User: The target is an FHA domain-containing protein from Actinomycetes.

Target sequence: MSTKAFPPQILPPWVRSLAAGVPEAPEGADPLPPAPPGTMFVLGEEVGWAVPPRPFEILFGRDEDSVNIPLGVKDKHISRVHGRLVCHGREWTMRNEGRLPMLFPGDAMLLTGQERLVQDAYTPVYIGDLSEAVHCLEIRLVGGRRAPGDVRADDETVPPQEHPLSRVERLVLASLAQRYLRALPRAQPMAWRQVADDLRRSPLAVERNWNEGTAARIVAGVRERLSHPDYRPRVEGLLRDEALGEPLGNALNDNLIRALLQSTTLVPQDLEPLGLGEE

Starting minibinder: MPRIRIRSFTRFEDDDGFVAFEFTYEYLDDSRRPPGALREALRQLLPLFSPYFGESFLEYLLRP

This is the structural model for those sequences.
Amino acid sequence: MSTKAFPPQILPPWVRSLAAGVPEAPEGADPLPPAPPGTMFVLGEEVGWAVPPRPFEILFGRDEDSVNIPLGVKDKHISRVHGRLVCHGREWTMRNEGRLPMLFPGDAMLLTGQERLVQDAYTPVYIGDLSEAVHCLEIRLVGGRRAPGDVRADDETVPPQEHPLSRVERLVLASLAQRYLRALPRAQPMAWRQVADDLRRSPLAVERNWNEGTAARIVAGVRERLSHPDYRPRVEGLLRDEALGEPLGNALNDNLIRALLQSTTLVPQDLEPLGLGEE
Amino acid sequence: MPRIRIRSFTRFEDDDGFVAFEFTYEYLDDSRRPPGALREALRQLLPLFSPYFGESFLEYLLRP
């Protein structure tokens, strides 16, 4: 029997390493209870954890020295601490602290700075560029819902809060987000030249001299406004942040578009004033 | 089914008797790395978990 000790900085300070691999109940001891509802089993690429429902945090990400579950260690697109699972005694939440969205079953996403409850019995979470390198965090939760899409209706009735956009901002963002609004696979923001061309051709936008700089400045203004400390509900991941590493090419605008889609601020009908609606 | 091998299993306990477990694993065939490694890891760890979590519970947890 051997005991592995983990560095204190990757475990909660109250946790001590003990002997592994051997049941420790002495003869005559009371039987251990079954796993209580809320026990989490989670697995990354080489490391997994089993945690009964007590205040506990499981960090995951690229930096092996900073997290409990290394994930994407050789992939610089994954943040050093990309996220955490937090047990609040009875329920678990996941928070995205990284630059890339986390993809959940049913095309759901957890964007930078967002939290969600982990309620399903099985939740595979994907992080990365789905066209290239993809990393998976697998979660099984005792007492969780058996079907991931099986949600109570009253849990789904809270309306999303729209982010106010001016008419001009909406036109620019709809053009930028065309591939997303058309649900194209692996959607990316449109090039600024194409955005400017769309706006020049729109009857509702012809009063401006559109160019790449004008369109880009409008979108940058939206990113700044939604990131402002006084703005509610605040959106994270819209500004460059050296602590999280360099953003990938279109990452800031991708985060913005996904936040606007998630909040139903942008909808496919927003393409119609641009003459880009579906036929 | 992923083919994996469990490399380590470690128990942690705090002063209040709270117990958490860390385990590590590796793929035996790295030409493909399909999802489902957690289900397979739990299946292999069943004897080590059963004193703590009960076999009938683990069988339920391992259902597809």
């Amino acid at each position: 029997m051997s005991t592995k000790a983990f560095p204190p900085q990757i475990l909660p300070p109250w946790v001590r390493s003990l002997a592994a691999g051997v049941p420790e109940a002495p003869e005559g001891a009371d039987p251990l209870p079954p796993a209580p509802p809320g026990t989490m089993f989670v697995l990354g690429e080489e490391v997994g954890w089993a945690v009964p429902p007590r205040p506990f945090e499981i960090l995951f990400g690229r930096d092996e020295d900073s997290v409990n579950i290394p994930l994407g260690v050789k992939d610089k697109h994954i943040s050093r601490v990309h996220g955490r699972l937090v047990c609040h005694g009875r329920e678990w939440t996941m928070r995205n602290e990284g630059r890339l969205p986390m993809l959940f079953p049913g095309d759901a996403m957890l964007l930078t700075g967002q939290e969600r409850l982990v309620q399903d019995a099985y939740t595979p979470v994907y992080i990365g560029d789905l066209s290239e390198a993809v990393h998976c965090l697998e979660i099984r939760l005792v007492g969780g819902r058996r079907a991931p899409g099986d949600v109570r209706a009253d849990d789904e009735t809270v309306p999303p809060q729209e982010h106010p956009l001016s008419r001009v901002e909406r036109l620019v963002l709809a053009s930028l987000a065309q591939r997303y609004l058309r649900a194209l696979p692996r959607a990316q923001p449109m090039a600024w030249r194409q955005v400017a061309d769309d706006l020049r051709r729109s009857p509702l936008a012809v009063e401006r001299n559109w160019n790449e700089g004008t369109a880009a400045r409008i979108v940058a203004g939206v990113r700044e406004r939604l990131s402002h400390p006084d703005y509610r509900p605040r959106v994270e991941g819209l500004l460059r942040d050296e602590a999280l590493g360099e953003p990938l090419g279109n990452a800031l605008n991708d985060n913005l578009i996904r936040a606007l889609l998630q909040s139903t601020t942008l909808v496919p009908q927003d393409l119609e004033p641009l003459g880009l609606g579906e036929e | 089914m992923p083919r994996i091998r469990i490399r380590s299993f470690t128990r942690f306990e705090d002063d209040d008797g709270f117990v958490a477990f860390e385990f590590t694993y590796e793929y035996l065939d790295d030409s493909r790395r399909p999802p489902g490694a957690l289900r397979e890891a739990l299946r292999q760890l069943l004897p080590l978990f059963s004193p703590y979590f009960g076999e009938s519970f683990l069988e339920y947890l391992l259902r597809p």

All structures and binding outcomes here are computed, not measured. What do the binder substitutions Pro34Ile and Pro35Arg do?

Model: In this loop, Pro34 has no stable contact and Pro35 grazes target Tyr126 and Glu138. The pair is predicted to be deleterious, so the starting design remains the template for further substitutions. Ile34 meets target Cys136, while Arg35 contacts target Pro124 and hydrogen-bonds to Tyr126. The binder shifts, which may offset these additions.

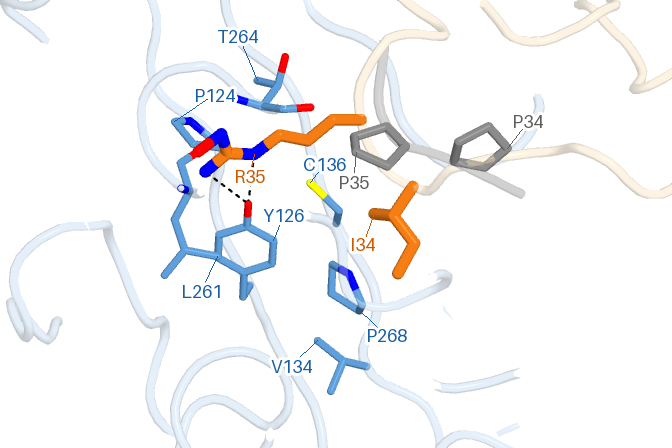
Pro34Ile and Pro35Arg, with old side chains gray, new ones orange, and target residues including Pro124, Tyr126 and Cys136 blue. Here and below, any dashes link polar atoms that lie close in one sampled model; the text counts only contacts that most of the models share.

User: What about Arg11Ala with Glu22Lys?

Model: Arg11, on the first strand, has no lasting contact, while Glu22, on the second, lies against target Val47 and Trp49. This is a predicted gain and becomes the template. Lys22 keeps both partners, Ala11 brushes target Leu11 and Val15, and binder Gly54 gains a backbone hydrogen bond with target Pro33. Lysine's longer hydrocarbon stem may suit the tryptophan ring, though neither substitution is isolated.

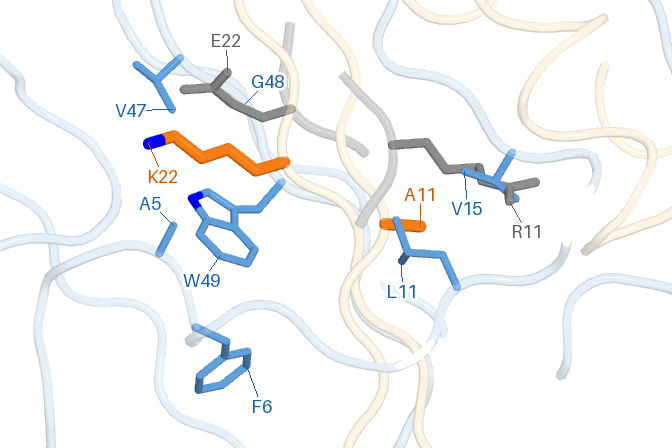
Arg11Ala and Glu22Lys with target Leu11, Val15, Val47 and Trp49.

User: And Pro35Arg with Gly54Ser?

Model: Pro35 now lacks a steady partner, and loop residue Gly54 bonds to target Pro33. The variant is far inferior by the score. Arg35 reaches target Tyr126, but Ser54 lacks the backbone bond, possibly loosening its loop.

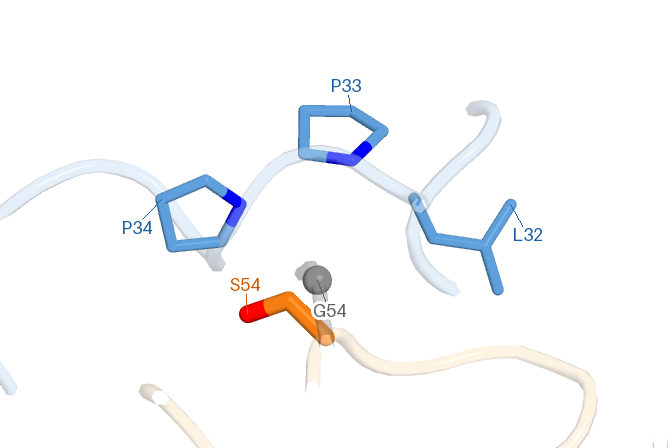
Gly54Ser beside target Leu32, Pro33 and Pro34.

User: How do Ala11Leu, Glu13Ile and Arg39Glu fare?

Model: Ala11 skims target Leu11 and Val15, nearby Glu13 is unengaged, and Arg39 in the first helix grazes target Arg140. A large loss is predicted. The new hydrophobic side chains hardly reach the target, and Glu39 forms no salt bridge. Losing binder backbone bonds to target Pro33 and Arg140 may contribute.

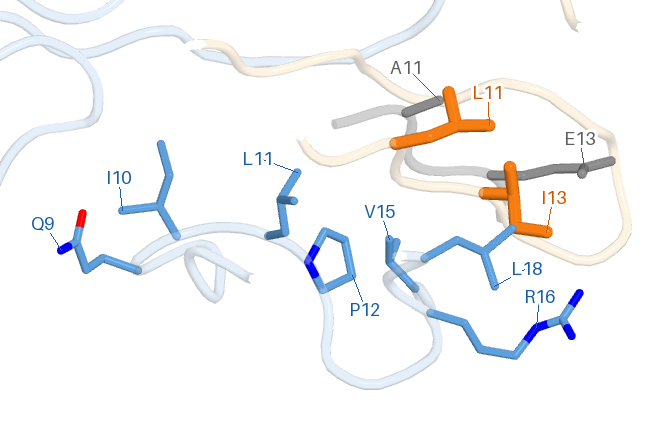
Ala11Leu and Glu13Ile near target Leu11, Val15 and Arg16.

User: What happens with Asp15Glu and Pro35Arg?

Model: Neither original loop residue holds the target steadily. This is expected to be a much weaker binder. Glu15 stays free, Arg35 only skims the surface around target Tyr126, and binder Leu61 leaves target Val142. These small changes hardly explain so large an effect.

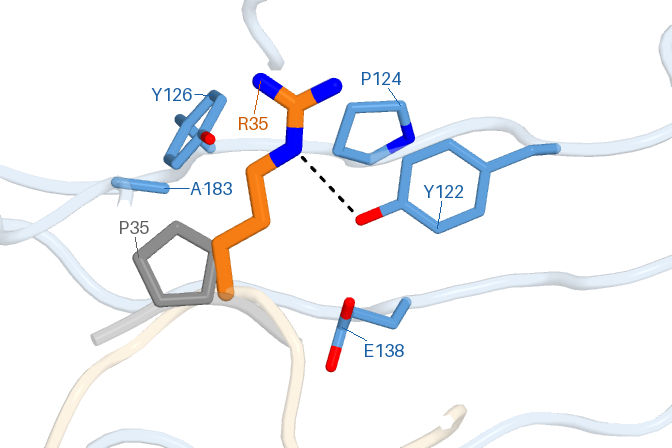
Pro35Arg with target Tyr122, Pro124, Tyr126 and Glu138.

User: And Phe18Asn with Pro35Arg?

Model: Phe18, on the second strand, rests against target Pro52, Arg54 and Phe56, while Pro35 is unengaged. The pair is predicted to destabilize the complex greatly. Asn18 loses target Phe56, and Arg35 lies against target Pro124 and Tyr126. Removing an aromatic ring may cost packing, but the arginine could also be responsible.

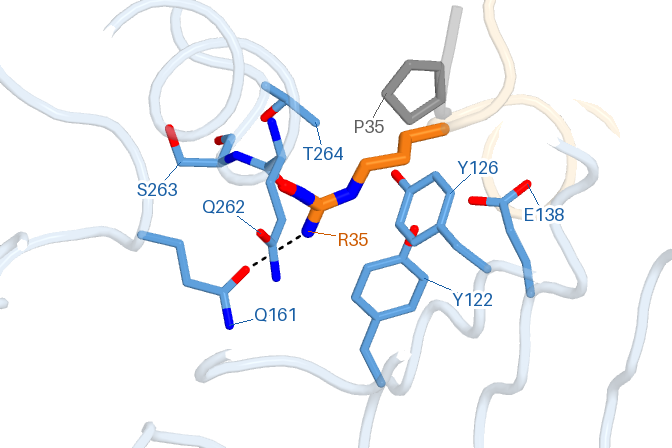
Pro35Arg near target Tyr122, Tyr126 and Glu138.

User: What about a trial of Val19Pro, Asp30Gly and Pro35Arg?

Model: Val19, on the second strand, lightly touches target Pro52, and the two loop residues have no stable partners. The predicted loss is large. The binder shifts, its Phe12 and Glu13 engage target Arg16, and Arg35 bonds to the backbone of target Arg152. Lost packing from binder Phe18 and Leu61 may outweigh these additions.

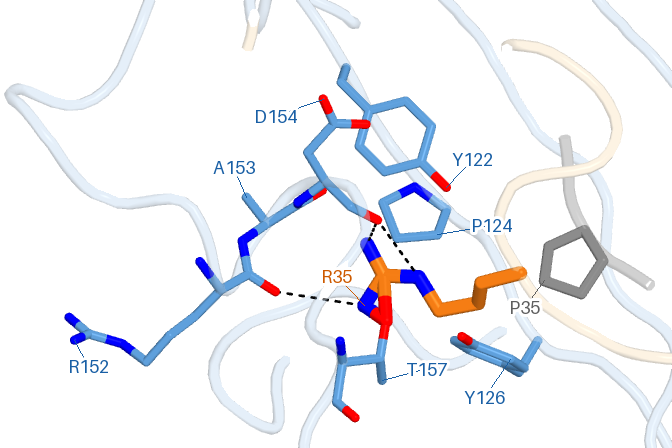
Pro35Arg with target Pro124, Tyr126 and Arg152.

User: What do Glu13Met, Pro35Ala and Leu38Phe do?

Model: Glu13 and Pro35 are unengaged, but Leu38 in the first helix nestles among target Phe41, Leu43, Glu138, Ile139 and Arg140. The set is predicted to be strongly deleterious. Phe38 misses target Ile139, the binder moves, and its Tyr25 and Gly36 lose hydrogen bonds. The ring may be too bulky for this site.

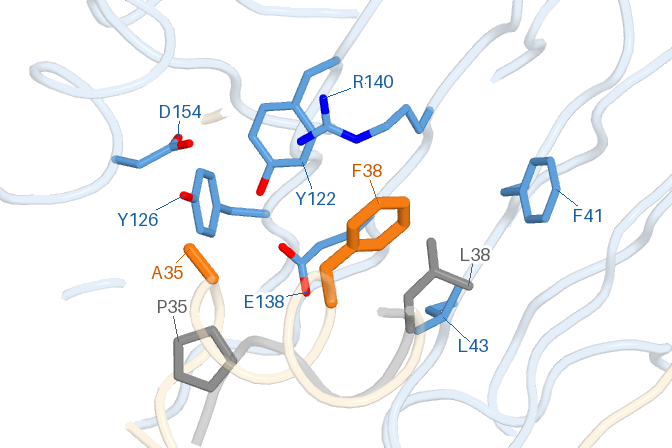
Leu38Phe and Pro35Ala with target Phe41, Leu43, Tyr126 and Glu138.

User: And Arg7Lys with Gly54Ser?

Model: Arg7, on the first strand, has no regular partner, and Gly54 bonds to target Pro33. The variant is inferior by the score. Lys7 stays free and Ser54 keeps the bond. Binder Leu61 loses target Val142, but the contacts offer no clear cause.

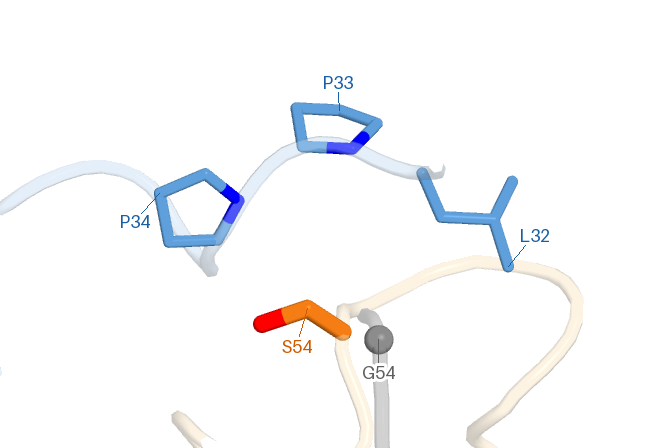
Gly54Ser alongside target Leu32, Pro33 and Pro34.

User: How about Leu48Ser and Leu62Gln?

Model: Leu48 in the first helix has no persistent target contact, and Leu62 in the second grazes target Arg140. Much weaker binding is expected. Ser48 brushes target Pro23, the binder shifts, and its Leu61 loses target Phe41, Arg140 and Val142. The replaced leucines may help hold the binder's helices in position.

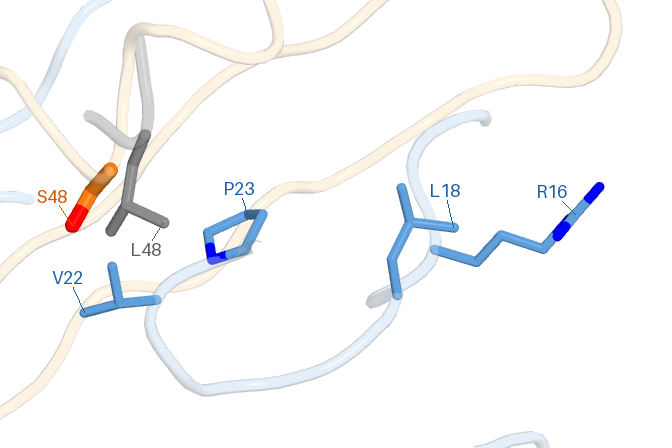
Leu48Ser near target Leu18, Val22 and Pro23.

User: What follows from Ala20Ile and Pro51Tyr?

Model: Ala20, on the second strand, contacts target Phe56, and loop residue Pro51 skims target Leu32. The result is far inferior by the score. Ile20 adds target Phe6, Trp49 and Pro52, and Tyr51 covers target Val22 to Glu24. Binder Phe18, Phe53 and Leu61 each lose a contact, so the extra bulk may displace existing packing.

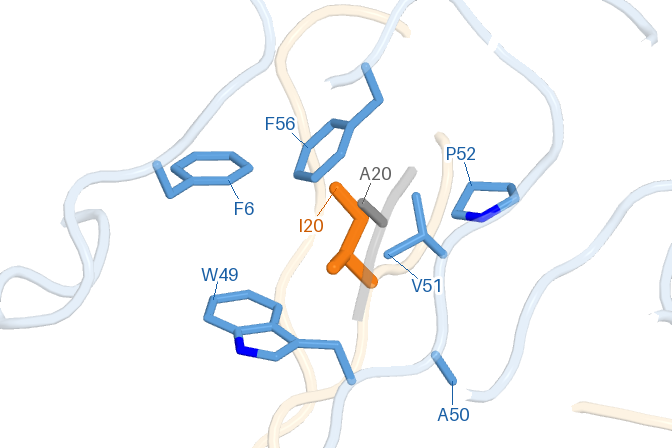
Ala20Ile among target Phe6, Trp49, Pro52 and Phe56.

User: And Arg7Leu with Val19Asp?

Model: Arg7 is unengaged, and Val19 just reaches target Pro52. This is a predicted loss. Leu7 grazes target Arg16, Asp19 stays near target Pro52, and the binder shifts, parting its Phe53 from target Pro36. The local contacts leave the reason unclear.

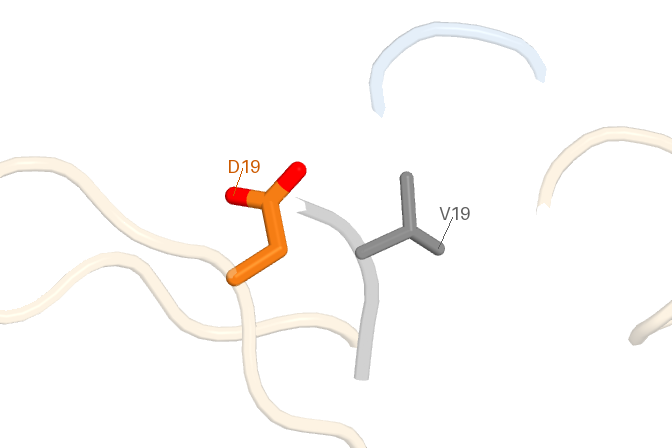
Val19Asp, with no target residue close enough to draw.

User: What about Leu38Trp and Gly54Tyr?

Model: Leu38 occupies the patch around target Phe41 and Leu43, and Gly54 bonds to target Pro33. Marked destabilization of the complex is predicted. In a shifted pose, Trp38 contacts only target Cys136 and Glu138, and both positions lose their backbone bonds. Like phenylalanine, tryptophan probably fits the leucine's site poorly.

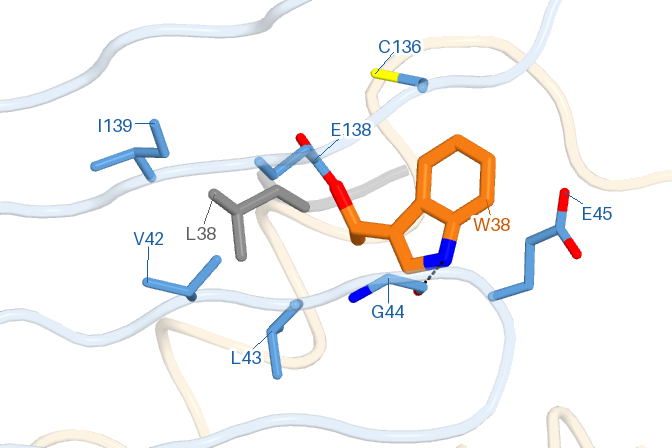
Leu38Trp with target Leu43, Cys136, Glu138 and Ile139.

User: How do Val19Pro, Ala20Ile and Gly54Ser fare?

Model: Val19 brushes target Pro52, Ala20 contacts target Phe56, and Gly54 bonds to target Pro33. The combination is predicted to be beneficial and becomes the template. Ile20 sits among target Val15, Trp49, Pro52 and Phe56, Pro19 grazes target Ala50 and Pro52, and Ser54 keeps its bond. The binder shifts, giving up some packing while its Phe12 and Glu13 engage target Arg16.

Those Arg16 contacts also appear in the earlier Val19Pro trial, suggesting that proline repositions the first strand. Each substitution occurs in an inferior variant too, so their effects seem to depend on context.

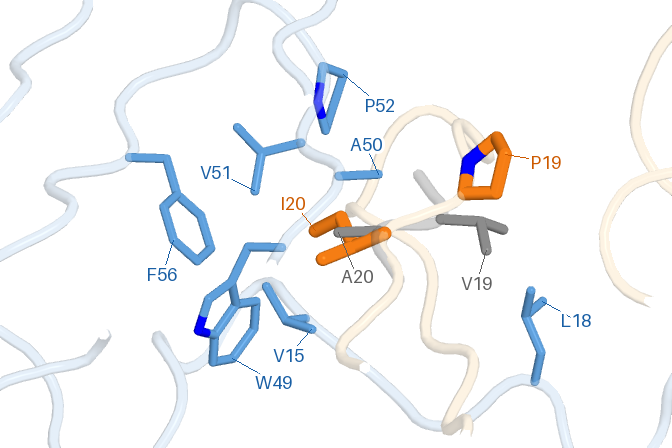
Val19Pro and Ala20Ile with target Val15, Trp49, Pro52 and Phe56.

User: What do Ala11Asp, Ile20Met and Phe49Tyr do?

Model: Ala11 now touches target Leu18 and pairs with its backbone, Ile20 fills the site by target Trp49, and Phe49 in the first helix meets target Phe41. A much weaker binder is expected. Asp11 and Met20 keep their partners, but Tyr49 disengages, the pose changes, and binder Ser54 loses its backbone bond. The added hydroxyl may be poorly tolerated at a hydrophobic contact.

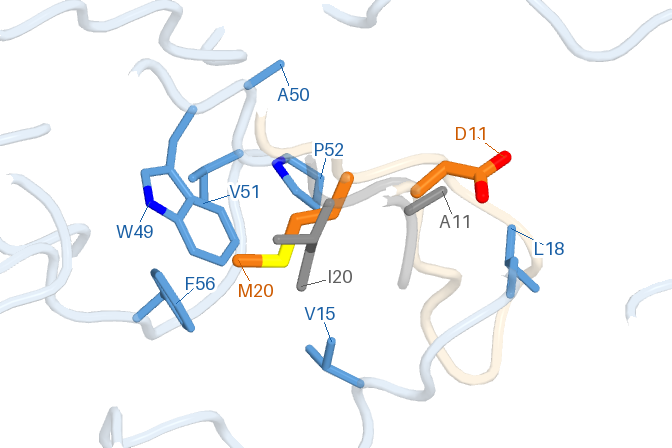
Ala11Asp and Ile20Met with target Val15, Leu18, Trp49 and Phe56.

User: And Ala11Ile, Phe21Ala and Leu42Val?

Model: Ala11 pairs with target Leu18, Phe21 on the second strand pairs with and leans on target Ala50, and Leu42 in the first helix contacts target Phe41. The predicted loss is large. The complex cannot be modelled reliably, so the new contacts are unknown. Shrinking two hydrophobic side chains may undermine the interface or the binder's fold.

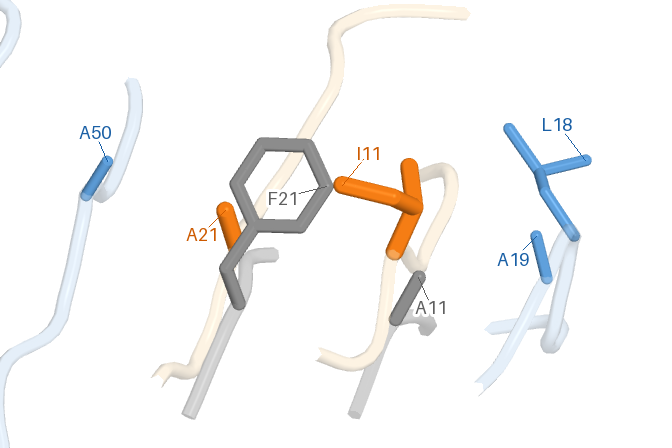
Ala11Ile and Phe21Ala with target Leu18, Ala19 and Ala50.

User: Which design is best overall, and what does this target want?

Model: The best carries Arg11Ala, Val19Pro, Ala20Ile, Glu22Lys and Gly54Ser. It is far superior to the start by the score, with a confidently predicted interface.

Final sequence: MPRIRIRSFTAFEDDDGFPIFKFTYEYLDDSRRPPGALREALRQLLPLFSPYFSESFLEYLLRP

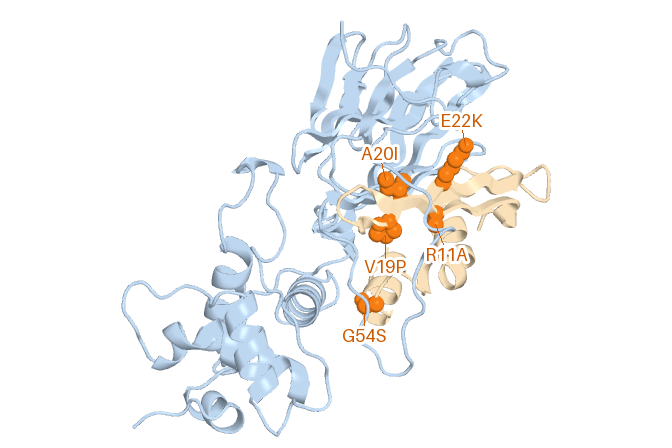
The final complex, with the target pale blue, the binder pale orange, and side chains that differ from the start as orange spheres.

The predictions favor a binder strand whose aromatic Phe21, Phe23 and Tyr25 pair with the backbone of target Ala50, Gly48 and Glu46. Beside it, they favor Ile20 and Lys22 against target Trp49, in combination with Pro19 and a small Ala11. In that arrangement, binder residues 11, 13 and 15 pair with target Leu18, Arg16 and Trp14, while acidic Glu13, Asp14 and Asp16 on the binder form salt bridges with target Arg16 or Arg54.

Around target Phe41, the predictions favor hydrophobic binder residues: Leu38, Leu42, Phe49, Phe57 and Leu61. Glycine or serine at binder position 54 can maintain the backbone bond to target Pro33.

They disfavor binders with arginine at 35, aromatic rings at 38, more polar replacements at 18, 48, 49 or 62, or smaller side chains at 21 and 42. Each of these comes with other substitutions, so its individual effect remains an inference.